Swapping residues in a nanobody against a bacterial recombinase

The starting design is a 120-residue nanobody that lays its CDR3 loop along a strand of its target, a recombinase family protein from Gammaproteobacteria (possibly just one domain of it). Every structure and outcome here is computed, not measured.

Target: MSAQIGYIRVSSVLQNTERQLLNVELDKIFEDKCSGKDTERPALKQLLEYAREGDVVHCHDISRMARNTEDLLRLVKDFNADGITLKFHKENFIFDGTNNPMQQLMLTMLGGIYQFERTMNWFN

Starting design: QVQLVESGGGLVQAGGSLRLSCAASGSTIVPHSMGWYRQAPGKQREVVATSNKDGRIFYADSVKGRFTISRDNDKNTVDLQMNNLKPEDTADYYCRAIERLSPYEYHVYWGQGTQVTVSS

In silico complex, binder last:
């Protein structure tokens, strides 16, 4: 049976558990806490080690998991390479590793946004 | 492993009341969160109310003022008092518990459900 895994990132545990992914039937939750000084993601690292082929990882929105566009592209690649589906509920984006046209369009657009951001940084 | 057993469901007329009860067994640790969810035919399961072990409580907007969640941490039970019931409250009601395994990891347990039917 595939596991339904939630990834949650918040400043408060109670607020996080009860507000993100409220209506998703989850089997397990990995939670990172956002402090003012700490950008580490130990729960995401543990999630990546835990998840197996066929599992589905749920996150409320992209900003809860990915730090930037490059990070998102890397995460999608890593999850999909292991046969793990990644779903963002707010954006309604699903990345399951198939080459369907919608997922390919989304990945191409994100890649372009990343290149634009990198180009802007070089000129600034 | 934590096992959850629900009780208290049944048939009730609109405007009536029911009290659901859920007992968690198989764990020596007080669950981080306990709560109630419901699922109507053809719909996704949705949150009704939750209570964490420090006393913070959440209610879905659709049940505020009508439902009251209560929790006994010594017995690892969670109850849902449902007053002024409406036909739209008809659903299977599921108990959910969350056990904290580490600072970063929680395991989620679900009960088998108890049916609530509210007739008009």

Numbering is sequential along each chain and follows no antibody scheme. In CDR3, Y104, Y106 and V108 form backbone hydrogen bonds with target E31, I29 and D27, much as neighboring strands do in a sheet. Nearby, the binder's framework residues Y37, R45, V47 and W110 meet the target loop from L22 to L26. Each step makes one swap in the working design, meaning the best design so far.

Step 1. Binder N52, in CDR2, only grazes target E18. What does N52R do, with its long, positive side chain? Result: The variant is predicted to bind far worse, and N52 stays. It has no reliable pose, so there is no evidence that the arginine pairs with the glutamate.

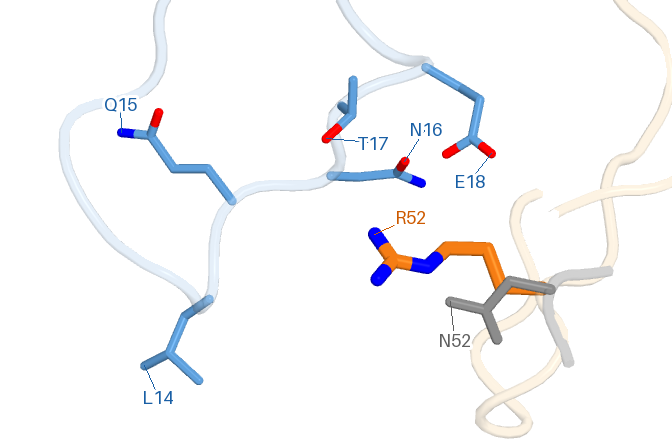
N52R near target L14, Q15, N16, T17 and E18, with the old side chain gray, the new one orange and target residues blue. In every panel, a dashed line is a polar contact in that particular model; some don't hold up in repeat predictions, and the text doesn't count them.

Step 2. Beyond its backbone bond, binder Y106 lies against target I29 and E31 and hydrogen-bonds to E31. How does Y106T fare, keeping a hydroxyl but dropping the ring? Result: Predicted binding is worse, so the swap is discarded. The binder's placement becomes uncertain. Threonine is probably too short to cover the surface that tyrosine does.

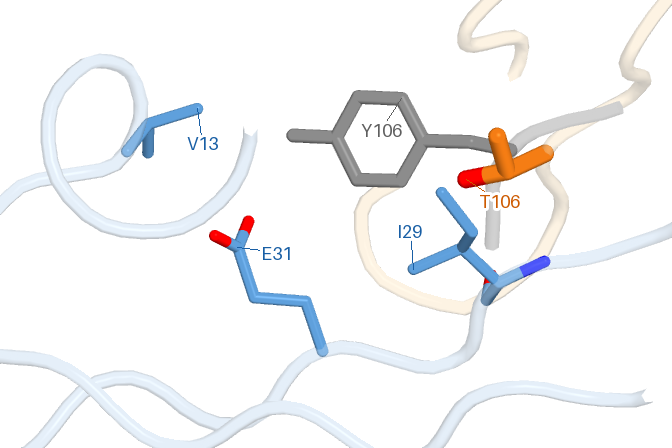
Y106T laid onto the earlier design's pose, with target V13, I29 and E31.

Step 3. What if N52L makes that light contact with target E18 a hydrophobic one? Result: This variant is predicted to bind far worse and has no dependable pose. The slight contact explains neither loss at this position, though CDR2 may need a small polar residue to hold its shape.

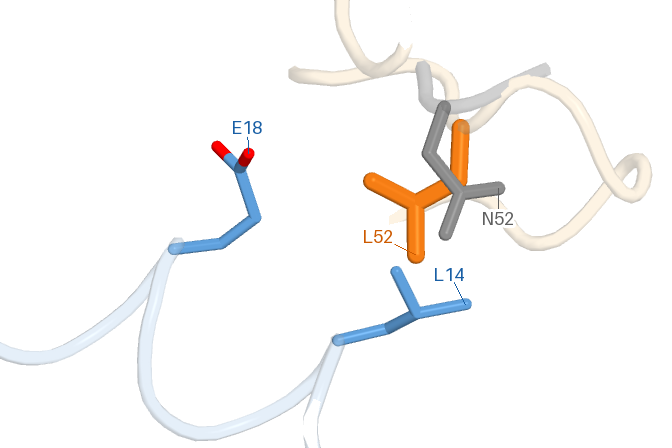
N52L beside target L14 and E18.

Step 4. Binder V108 nestles against target L26, D27, K28 and I29. What comes of adding one carbon with V108I? Result: The design is predicted to bind worse, and valine stays. No clear pose emerges, but a plausible reading is that the site already fits valine closely.

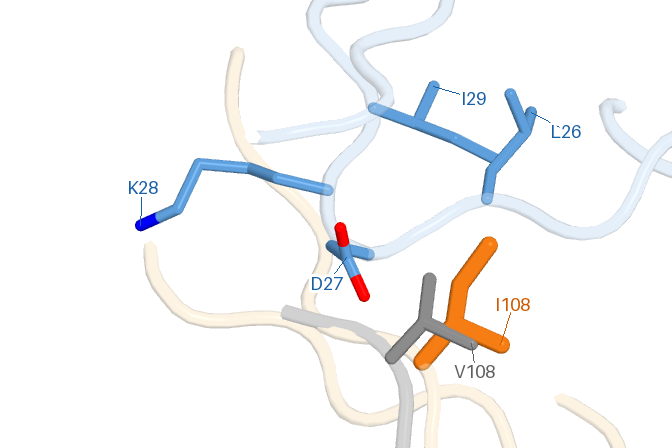
V108I against target L26, D27, K28 and I29.

Step 5. In CDR2, binder T50 hydrogen-bonds to target E18. How does T50K, which brings a positive charge, compare? Result: It is predicted to bind far worse and is set aside. The complex cannot be modelled with confidence. Lysine may be too long for the space, however well its charge complements glutamate.

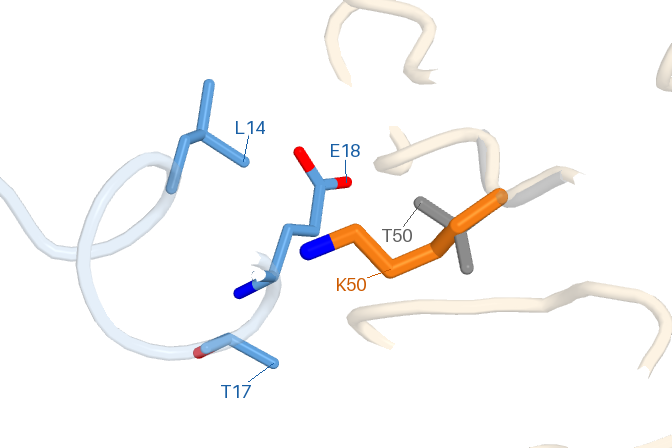
T50K laid onto the earlier design's pose, with target L14, T17 and E18.

Step 6. Binder S102, in CDR3, just brushes target Q46. Does removing its hydroxyl with S102A matter? Result: Predicted binding is far worse, with no trustworthy pose, so serine remains. So faint a contact does not explain the loss. The hydroxyl might help shape the loop.

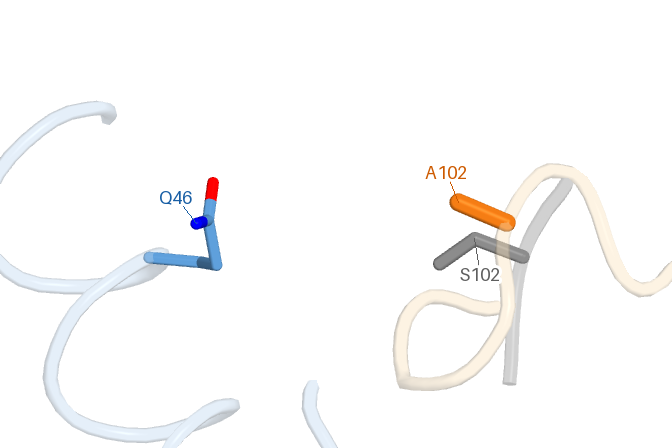
S102A near target Q46.

Step 7. The ring of binder F58, in CDR2, rests on target L22. What happens when F58Y adds a hydroxyl? Result: The variant is predicted to bind about as well, and the working design keeps F58. Tyrosine rests on L22 too, which suggests that the shared ring does the work.

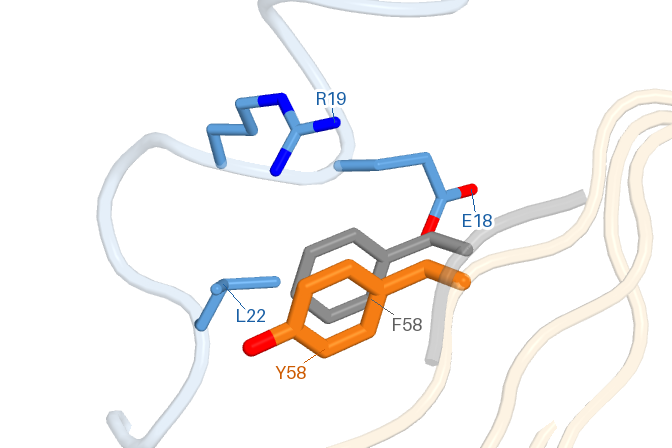
F58Y with target E18, R19 and L22.

Step 8. Binder S33, in CDR1, makes only glancing contact with target E18. What is the effect of a negative charge here, through S33E? Result: The design is predicted to bind better, and S33E is carried forward. E33 has no consistent partner at this step, so contacts do not explain the gain. Attraction to nearby target R19 is one possibility.

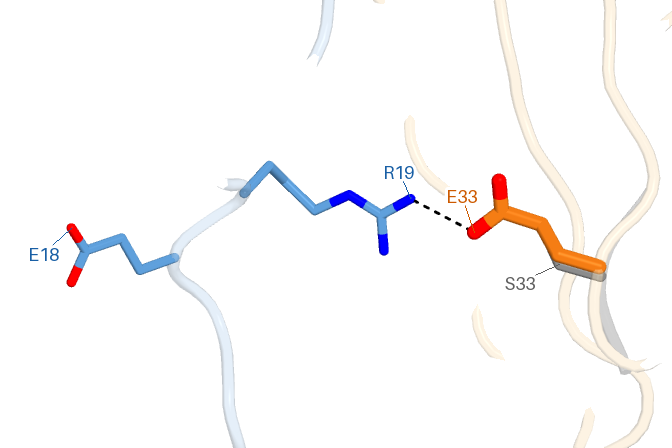
S33E near target E18 and R19.

Step 9. In CDR3, binder E105 lies against target K28 and F30 and forms a salt bridge with K28. How does the uncharged E105V do? Result: Predicted binding is essentially unchanged, and E105 stays. Valine touches both residues without the salt bridge, while binder Y104 loses contact with target Q46 and binder V108 with target K28. Valine's preference for strands may offset those losses.

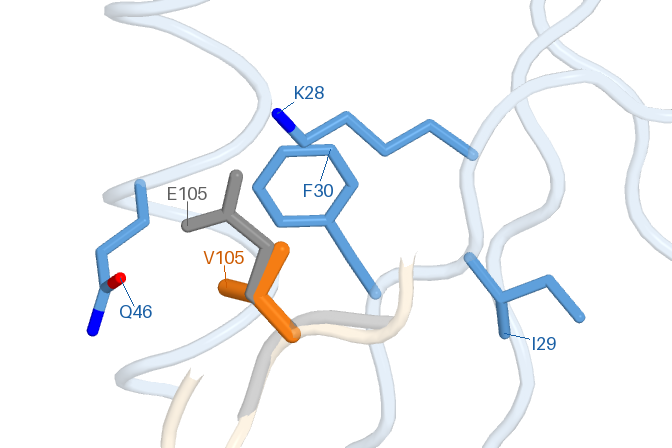
E105V with target K28, I29, F30 and Q46.

Step 10. Binder V108 sits against the target stretch from L26 to I29. What if V108D puts an acid there? Result: The variant is predicted to bind far worse and is dropped. It finds no convincing pose. Burying a charge near target L26 and I29, and next to acidic D27, is likely to be costly.

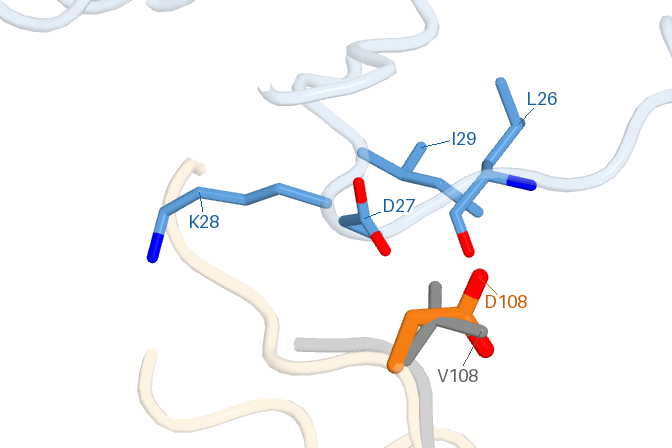
V108D laid onto the earlier design's pose, with target L26, D27, K28 and I29.

Step 11. What about E105Y, which puts an aromatic ring where the binder's glutamate meets target K28 and F30? Result: Predicted binding is far worse, so glutamate is retained. Tyrosine touches F30 but no longer K28. Since valine gives up the salt bridge at no evident cost, the ring's bulk or the lost packing against K28 is the likelier cause.

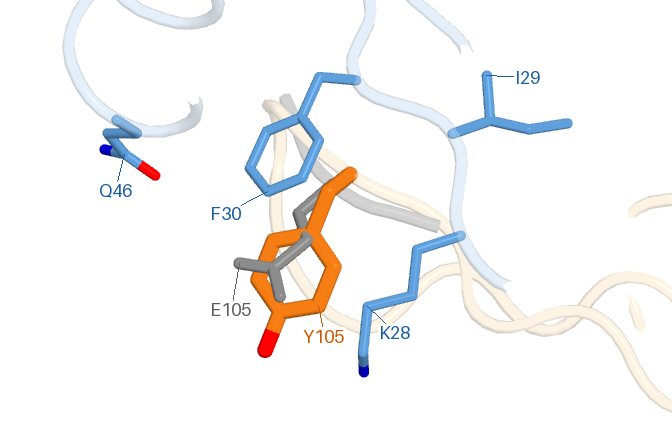
E105Y with target K28, I29, F30 and Q46.

Step 12. Binder P31, in CDR1, has no lasting contact with the target. Does P31L make a difference? Result: The variant is predicted to bind better, and P31L joins S33E in the working design. Leucine has no lasting contact either, leaving the gain unexplained at the interface. Replacing rigid proline may let CDR1 settle differently.

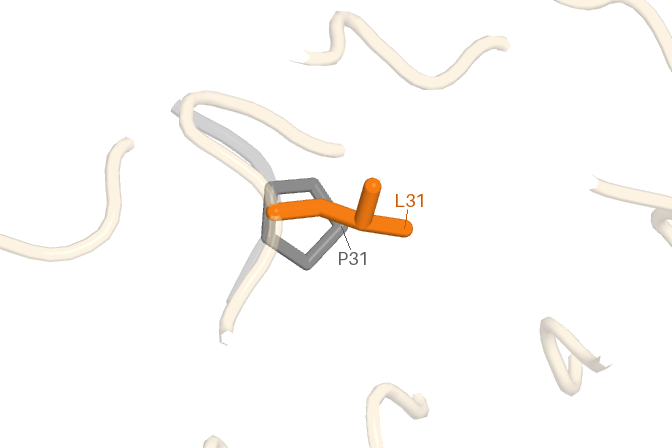
P31L, with no target residue close enough to be drawn.

Step 13. Binder Y106 covers target I29 and E31 and hydrogen-bonds to both. How does Y106I, with a purely aliphatic side chain, compare? Result: It is predicted to bind far worse, and tyrosine stays. The pose is uncertain. Taken with threonine, this suggests that neither a hydroxyl nor hydrophobicity alone replaces tyrosine's ring and reach.

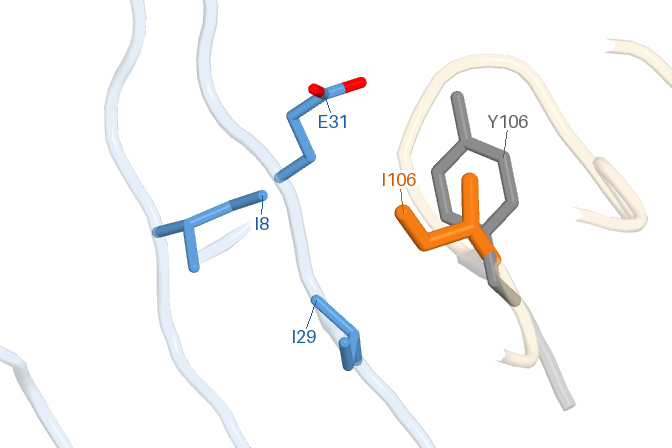
Y106I near target I8, I29 and E31.

Step 14. Binder Y104 pairs its backbone with target E31 and leans on P42, A43 and Q46 in a target helix. What follows from Y104D? Result: Predicted binding is far worse, and the swap is left behind. No reliable placement is found. A short, charged aspartate probably cannot supply the broad surface that the ring offers the helix.

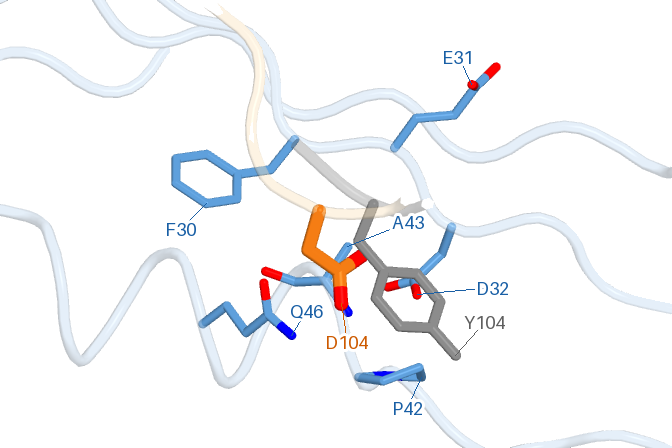
Y104D laid onto the earlier design's pose, with target F30, E31, D32, P42, A43 and Q46.

Step 15. Binder Y106 touches both target I29 and the acidic E31. What does a positive charge do there, with Y106K? Result: The design is predicted to bind far worse and is not kept. The binder adopts a different pose, in which K106 lies against target D78 and forms salt bridges with D78 and D82. These new pairs apparently do not make up for tyrosine's fit on the original strand.

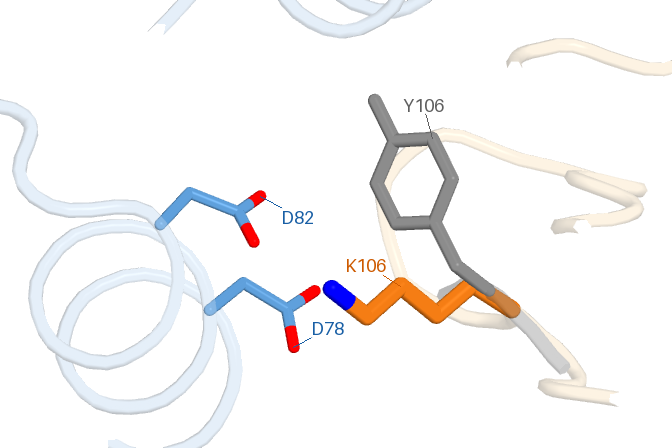
Y106K with target D78 and D82, the old binder laid onto the new pose.

Step 16. Binder H107, in CDR3, touches target K28 and hydrogen-bonds to it. What happens with the acidic swap H107D? Result: The variant is predicted to bind better and becomes the working design. D107 forms a salt bridge with K28. A full negative charge likely suits the lysine better than a mostly neutral histidine does.

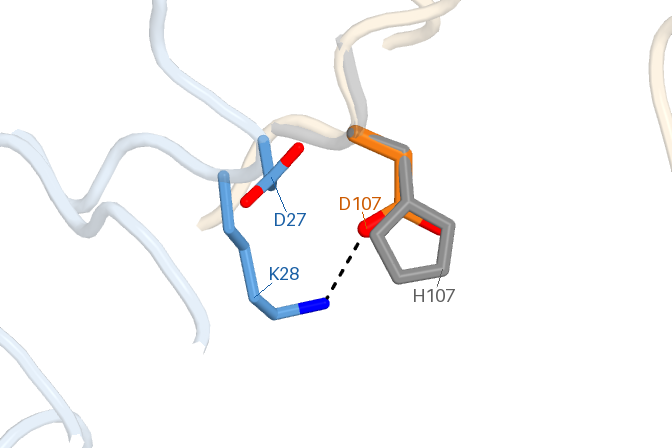
H107D beside target D27 and K28.

The best design overall carries P31L, S33E and H107D, and is predicted to bind far better than the start.

Final design: QVQLVESGGGLVQAGGSLRLSCAASGSTIVLHEMGWYRQAPGKQREVVATSNKDGRIFYADSVKGRFTISRDNDKNTVDLQMNNLKPEDTADYYCRAIERLSPYEYDVYWGQGTQVTVSS

Its interface is modelled with confidence and keeps the CDR3 strand pairing. Binder E33 now forms a salt bridge with target R19, which may offset the like charge of binder R96 close by. Binder Q44 gains a hydrogen bond to the backbone of target N23, while the bond from binder T50 to target E18 no longer appears.

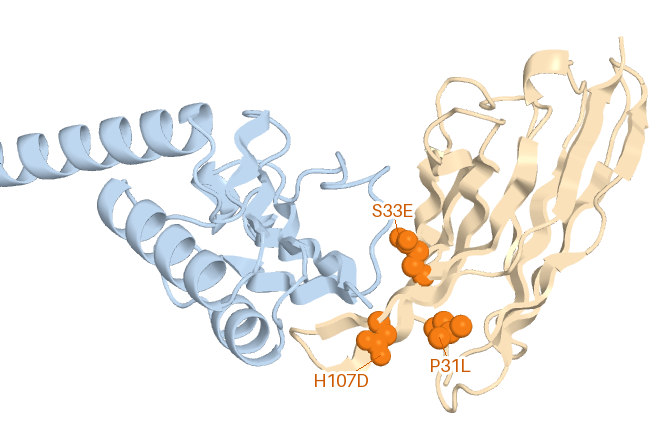
The whole final complex, with the target pale blue, the binder pale orange and the side chains that differ from the start as orange spheres.

For this target, the predictions favor a CDR3 that pairs with the backbone from D27 to E31, supported by framework contacts along the loop from L22 to L26. On the binder, they favor tyrosine at 104 against the helix, tyrosine at 106 over the strand, a compact valine at 108 and an aromatic ring at 58. Acids at binder positions 33 and 107 complement target R19 and K28. Position 105 accepts glutamate or valine, and leucine is preferred to proline at 31, probably for indirect reasons.

The predictions argue against replacing either of those tyrosines, enlarging or charging V108, or putting a bulky ring at 105. They also favor keeping the binder's small polar T50, N52 and S102, even though the last two hardly reach the target.